The target is a bacterial HD-GYP domain-containing protein.

Target sequence: MGLTIDEMSIQAKAMAIADVFEALTARDRPYKDGKALSVAMRIMGFMKNDAHVDPFLFELFVQEKIYLKYAEEYLTPEQLDMD

Starting nanobody, numbered sequentially along the chain: QVQLVESGGGLVQAGGSLRLSCAASGRTSSITVVGWFRQAPGKEREIVGAIDWSEGVTYYADSVRGRVTISRDYAQNTVYLQMNSLKPEDTAVYYCAAIEGGEFVSISDESKYKYWGQGTQVTVSS

Modelled complex:
């Protein structure tokens, strides 16, 4: 069985969450510093309440600590201000 | 350790405008979110909107979206709620509240707010 339309949409929504997270935490000198992990996660919480990100998948992103796996690999020590 | 004081409430005609202020004092560096809530007579308290202190990202409840604006003044540690096109249904006690710390907060869940002001009455007459 291949992916259903709902399953394909879920995968696209999950990638959108990862893209937003990366956009908030990535550094683009001299134009911006990457945000601390705690700040990025708080901003994404606001986006969840406004339905800019899927609330169910964002809760899963949080519960499974997926943000932390990305953060440990790509963020600077100064950005790692939560676990 | 944080005190919140609301001001700016009062009586206003329907269609009018009002700006509420929430002045924060004490150890305000621990505050991450400020929210505005309201409680109409005989109703449960509900969120009006919220603002992230550091980045200024805002959220508005659907019942007020397009009619209110939340802003902040870093220098005065003050958050404002500008309300326009007021309706009698907006009559309520308005509270500001603050979340301390926290990385996984539901900003509409009042149980996440540690500090609360005393409230200010807004009355909208027809």
């Amino acid at each position: 069985m291949g992916l259903t339309i709902d399953e394909m949409s879920i995968q696209a929504k999950a990638m959108a969450i990862a893209d937003v997270f990366e956009a908030l935490t990535a550094r683009d000198r001299p134009y911006k510093d990457g945000k601390a992990l705690s700040v990025a996660m708080r901003i994404m919480g606001f986006m969840k309440n406004d339905a800019h990100v899927d609330p169910f998948l964002f809760e899963l992103f949080v519960q499974e600590k997926i943000y932390l796996k990305y953060a440990e690999e790509y963020l600077t020590p100064e950005q790692l201000d939560m676990d | 350790q944080v005190q919140l004081v609301e001001s700016g409430g009062g009586l206003v005609q329907a269609g009018g405008s009002l700006r509420l202020s929430c002045a924060a004092s004490g150890r305000t560096s621990s505050i991450t979110v400020v929210g505005w809530f309201r409680q109409a007579p005989g109703k449960e308290r509900e969120i009006v909107g919220a603002i992230d202190w550091s980045e200024g990202v805002t959220y508005y409840a659907d019942s007020v979206r397009g009619r209110v604006t939340i802003s902040r003044d870093y220098a005065q540690n003050t958050v404002y709620l500008q309300m326009n096109s007021l309706k009698p249904e907006d009559t309520a006690v308005y509270y500001c509240a603050a979340i301390e710390g926290g990385e996984f907060v539901s900003i509409s869940d009042e149980s996440k707010y540690k500090y609360w002001g005393q409230g200010t009455q807004v009355t909208v007459s027809s």

None of these binders was made or tested, so every structure and binding effect below is a prediction.

The first trial engineered I107Y into the binder's CDR3 and loosened predicted binding relative to the starting design. Neither version could be placed on the target with confidence, so no contact explained the loss. The starting design remained the incumbent.

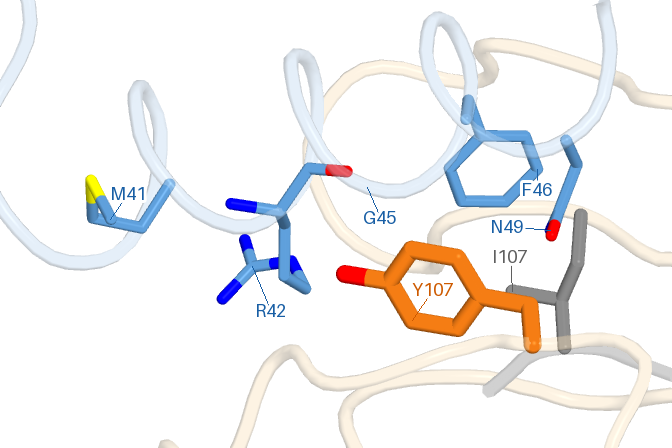
I107Y near target M41, R42, G45, F46 and N49, with the old side chain gray, the new one orange and target residues blue. In every panel, a dashed line is a polar contact in that particular model; some don't hold up in repeat predictions, and the text doesn't count them.

The second trial combined A50W in CDR2 with F104M and I107Y in CDR3, and the binder was predicted to underperform the incumbent. Its placement was again unreliable, and the loss could not be assigned to any one edit. All three were dropped.

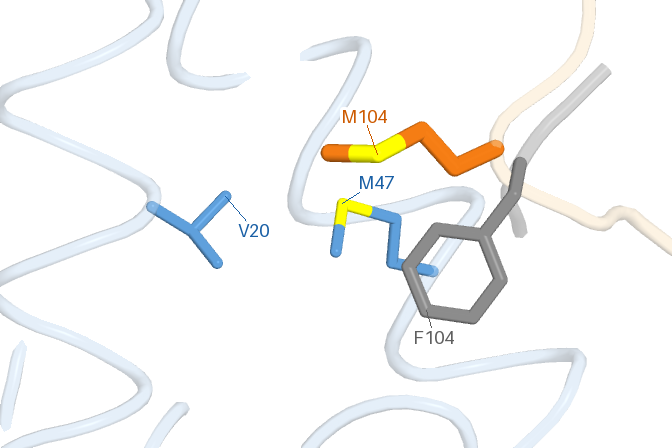
F104M near target V20 and M47, with the old binder laid onto the new pose.

Against the incumbent, S106D in CDR3 won on predicted binding. The binder now settled into a credible pose, with D106 hydrogen-bonded to the target's N49. A carboxylate reaches farther than a serine hydroxyl and readily accepts a bond from an amide, which may have helped anchor the loop. S106D was carried forward.

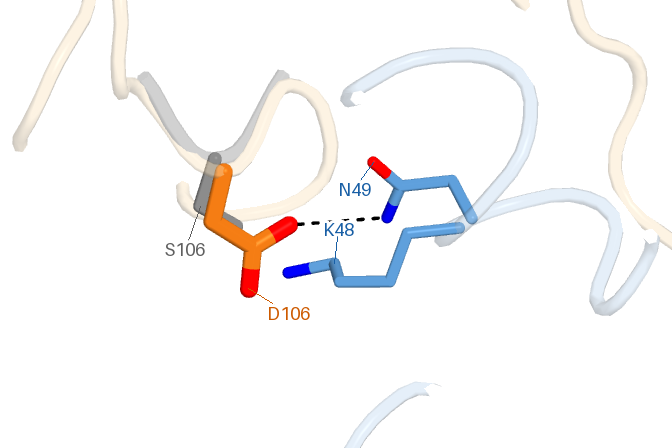
S106D with target K48 and N49.

For this new incumbent, I107L was neutral in modelled binding. Leucine lay against target F46 and N49 as isoleucine had. Its backbone gained a hydrogen bond to N49 while the binder's D106 lost one, apparently an even exchange. I107 stayed.

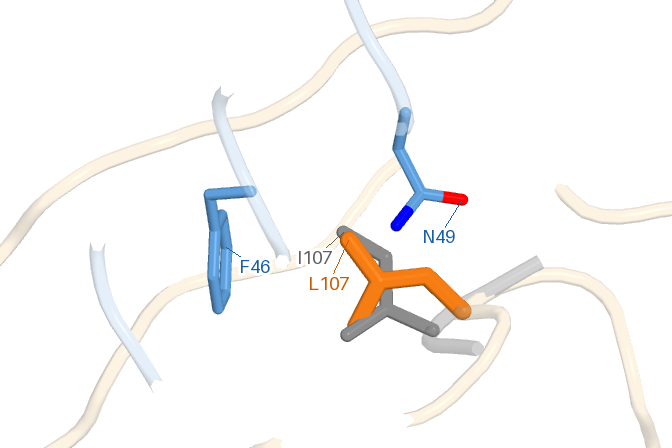
I107L with target F46 and N49.

With I51L in CDR2, predicted affinity was unchanged. Both isomers only grazed target F46, so the position probably contributed little. Elsewhere, the binder's D106 gained a salt bridge to target K48, and its D52 stopped packing against target R42. The edit was not kept.

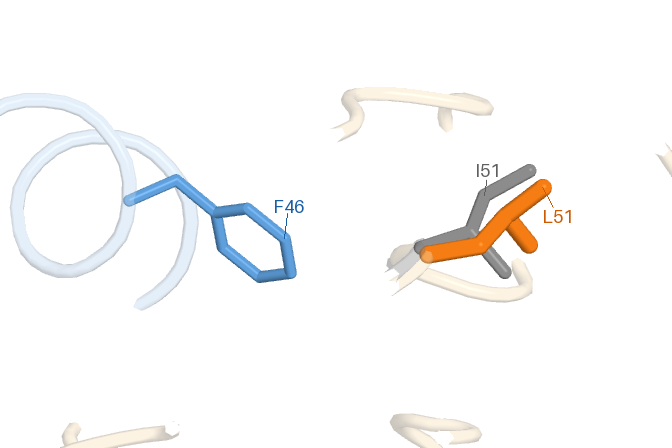
I51L with target F46.

Introduced into CDR2, Y59T preserved predicted binding. Tyrosine had rested against target F46, N49 and D50. Threonine still packed against the first two and hydrogen-bonded to N49 and D50, although the binder's D106 lost its bond to N49. A small polar residue could seemingly stand in for the ring, but the incumbent stayed.

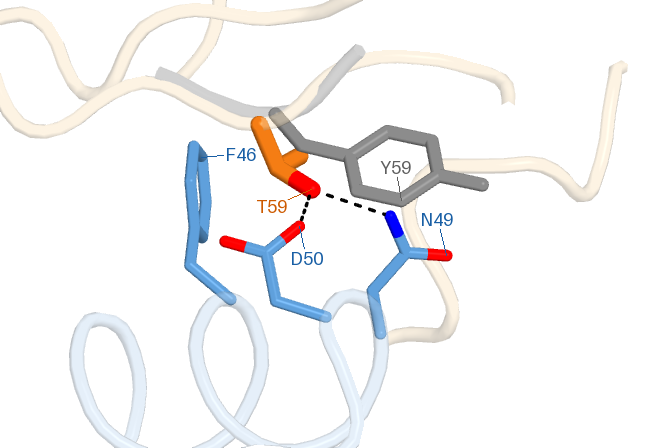
Y59T with target F46, N49 and D50.

Y59D was assessed at the same position, and the binder fell short of the incumbent in modelled binding. The tyrosine's packing was gone and no dependable pose remained. A plausible cause was repulsion between the new carboxylate and target D50, which neutral threonine would have avoided. Y59 was retained.

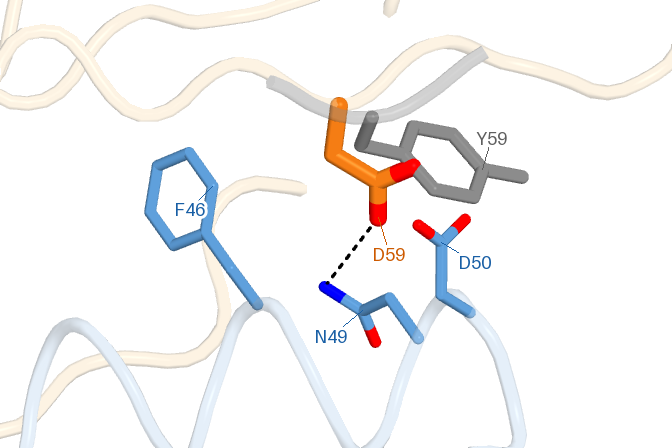
Y59D with target F46, N49 and D50.

S54Q, also in CDR2, likely tied with the incumbent on predicted binding. Serine had hydrogen-bonded to target R42, whereas glutamine only brushed V39 and R42. The tie suggested that this bond was dispensable, and the edit was set aside.

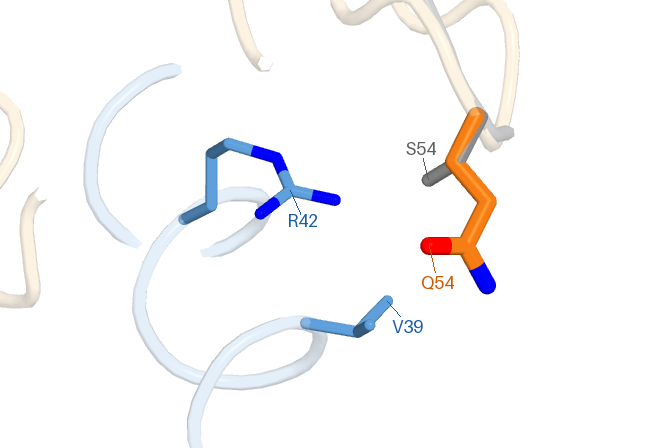
S54Q with target V39 and R42.

In CDR3, F104W made no clear difference to computed binding. Phenylalanine had packed against target M41, V62, Y67 and M82. Tryptophan kept M41 and V62 but exchanged the other two for G45 and F58. This largely hydrophobic patch appeared to accept either ring, and F104 stayed.

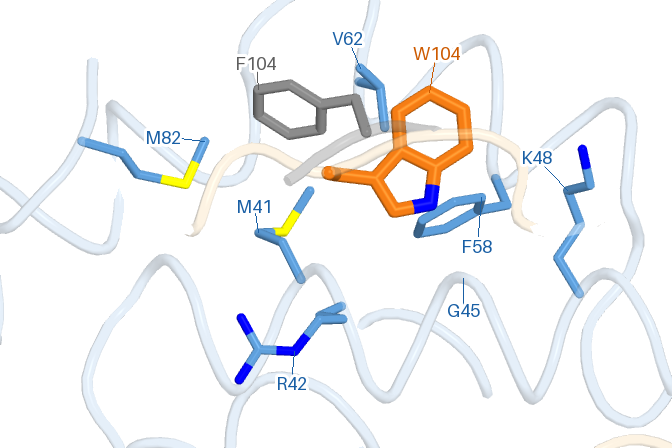
F104W with target M41, R42, G45, K48, F58, V62 and M82.

With S108L in CDR3, predicted affinity fell far below the incumbent's. The serine had hydrogen-bonded to target N49, and the leucine variant could no longer be placed reliably. Leucine cannot make that side-chain bond, and its bulk may also have crowded this stretch of the loop. The edit was discarded.

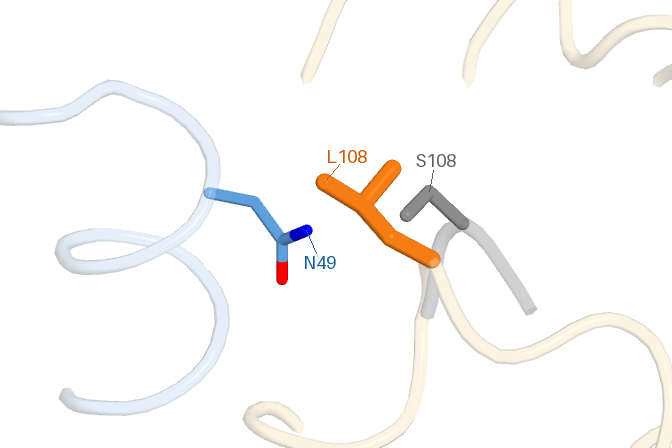
S108L near target N49, with the variant laid onto the earlier design's pose.

Engineered into CDR3, G102K tightened predicted binding. Glycine had made no lasting contact, whereas lysine reached target S38 and D81 and formed a salt bridge with D81. That charge pairing was a likely source of the gain, though the rest of the loop also changed partners. The binder's F104 moved from target Y67 and M82 to G45 and F58, its E103 left M82, and its D106 gained a salt bridge to target K48. This variant became the incumbent.

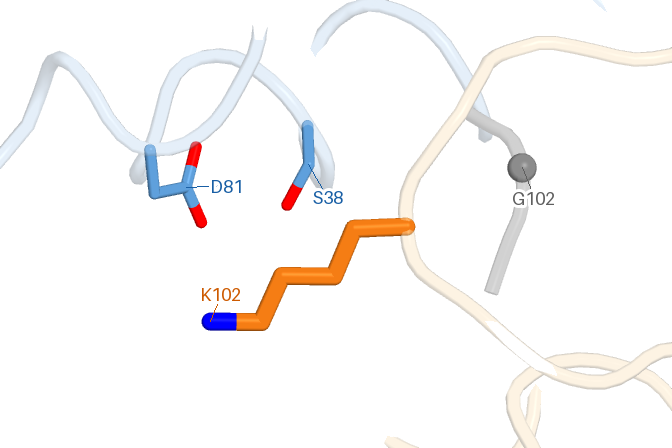
G102K with target S38 and D81, with the old binder laid onto the new pose.

D106Y came next, and the binder was predicted to perform like the incumbent. The salt bridge to target K48 gave way to ring packing against K48 and F58, while the binder's S108 regained a hydrogen bond to target N49. These contacts may have compensated for the lost charge pair. D106 was kept.

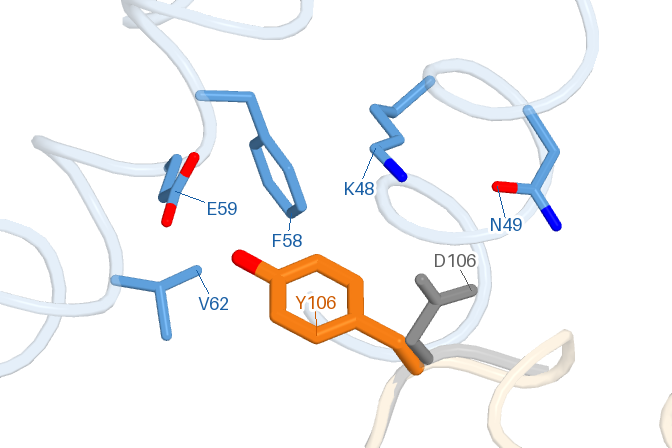
D106Y with target K48, N49, F58, E59 and V62.

Against the incumbent, K102P lost on predicted binding. Proline came only lightly into contact with target S38, R42 and D81, giving up the lysine's packing and salt bridge. This supported the value of a long, positive side chain here, although proline may also have constrained the backbone. K102 stayed.

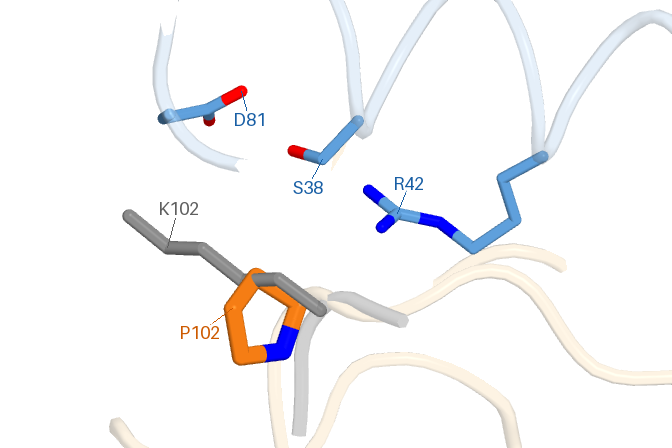
K102P with target S38, R42 and D81.

Together, the CDR2 edits S54M, T58I and Y59N hindered modelled binding. M54 lost the serine's hydrogen bond to target R42 and found no stable replacement. I58, like the threonine, only skimmed target F46 and D50. N59 kept the packing on F46 and gained a hydrogen bond to D50, but no longer packed against N49. The cost could not be divided among the edits, and none was kept.

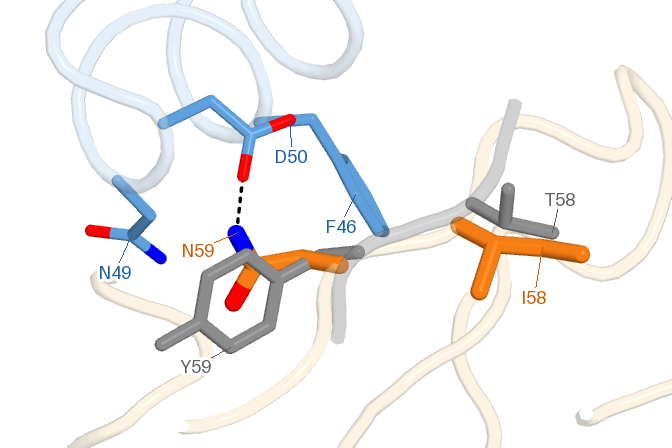
Y59N and T58I with target F46, N49 and D50.

With F104Y, predicted affinity improved over the incumbent. The ring kept its contacts with target M41, G45, F58 and V62, and the added hydroxyl hydrogen-bonded to target E59. Tyrosine thus seemed to suit a hydrophobic patch with an acidic rim, even though the binder's D106 now lay near the like charge of E59. F104Y was carried forward.

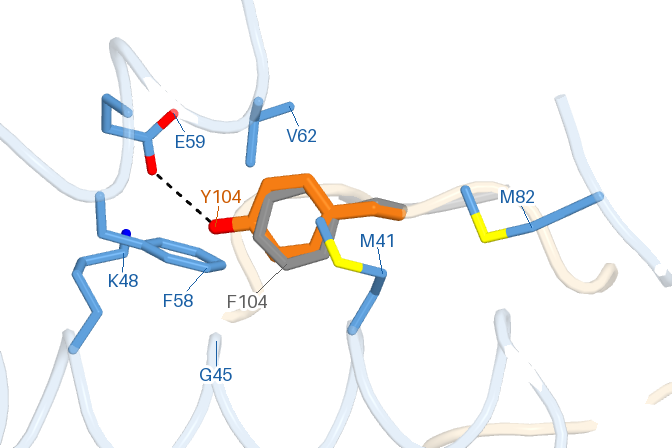
F104Y with target M41, G45, K48, F58, E59, V62 and M82.

Placed in the neighboring CDR3 position, V105R left predicted binding where it was. Neither valine nor arginine made a persistent contact with the target, so the added charge apparently had no partner. V105 stayed.

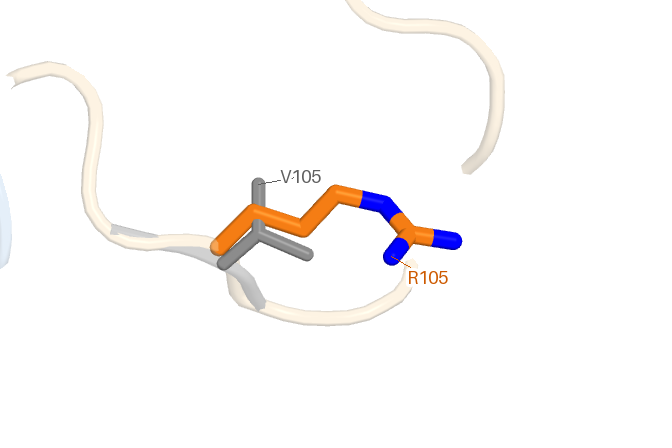
V105R, with no target residue close enough to be drawn.

D106I was assessed next, and the binder was expected to bind less well than the incumbent. Isoleucine removed the like-charge pairing with target E59, but it also lost the salt bridge to K48 and made only glancing contact with either. Unlike tyrosine earlier, it supplied no substitute packing, which suggested that this position needed to engage K48 in some way. D106 was retained.

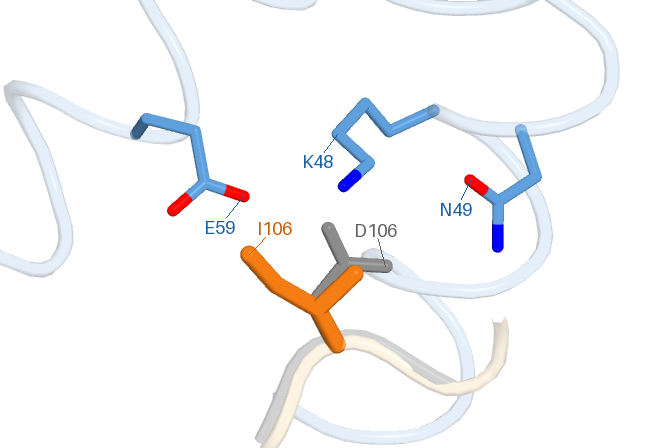
D106I with target K48, N49 and E59.

Against the incumbent, Y59H in CDR2 together with I107G and S108V in CDR3 won on predicted binding. H59 kept the tyrosine's packing on target F46 and N49 and added a hydrogen bond to D50. G107 gave up the isoleucine's packing on F46 and N49, while V108 packed against N49, which the serine had by then only grazed.

Elsewhere, the binder's V105 came to rest on target R42, and its D106 on target G45 and K48. Two hydrogen bonds disappeared, from binder S54 to target R42 and from binder Y104 to target E59. Removing the side chain at 107 may have let the loop sit closer and accommodate valine, which is smaller than the leucine tried at 108. No edit was isolated, so the gain belonged to the set, and all three were kept.

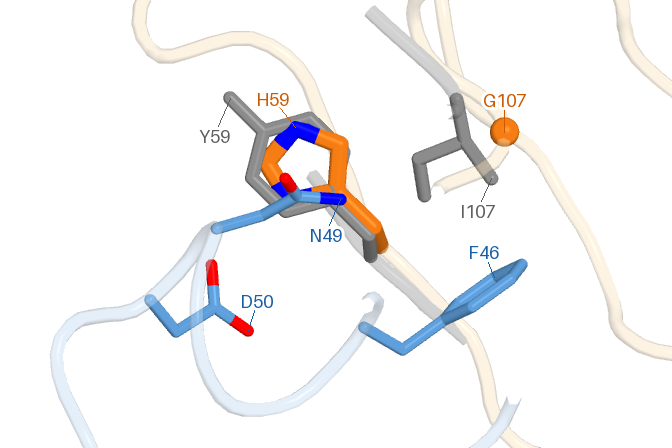
Y59H and I107G with target F46, N49 and D50.

This was the best design overall, carrying Y59H, G102K, F104Y, S106D, I107G and S108V. It was predicted to bind far better than the start, with moderate confidence in the modelled interface.

Final sequence: QVQLVESGGGLVQAGGSLRLSCAASGRTSSITVVGWFRQAPGKEREIVGAIDWSEGVTHYADSVRGRVTISRDYAQNTVYLQMNSLKPEDTAVYYCAAIEGKEYVDGVDESKYKYWGQGTQVTVSS

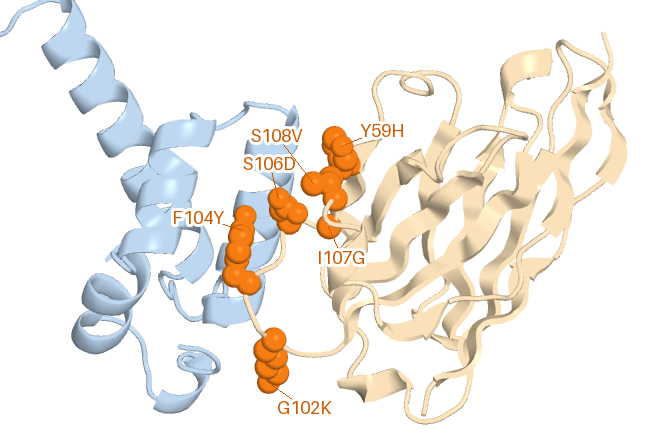
The whole final complex, with the target pale blue, the binder pale orange and side chains that differ from the start as orange spheres.

The predictions favored a binder that covered the target's helical face around R42, F46 and N49 and paired with the charges around it. Binder T32, V33, D52 and V105 packed against R42, while V33, A50, D52, V57 and H59 covered F46. Binder D52, E55 and framework R65 formed salt bridges with target R42, K35 and D50, respectively, though none of these three was varied.

The clearest predicted preferences lay in the binder's CDR3. They were lysine at 102 to reach target D81, an aromatic ring at 104 for the M41, G45, F58 and V62 patch, and aspartate at 106 to pair with K48. Tyrosine did best at 104, although its bond to target E59 did not persist, and it also matched aspartate at 106. Binder position 59 suited neutral side chains that packed against both target F46 and N49. Histidine there, glycine at 107 and valine at 108 were supported only as a group.

The predictions argued against aspartate at binder position 59, proline at 102 and isoleucine at 106, and more tentatively against tyrosine at 107, which was tried only without a reliable pose. Leucine at 108, tried beside I107, was especially costly, so bulk next to target N49 called for particular caution.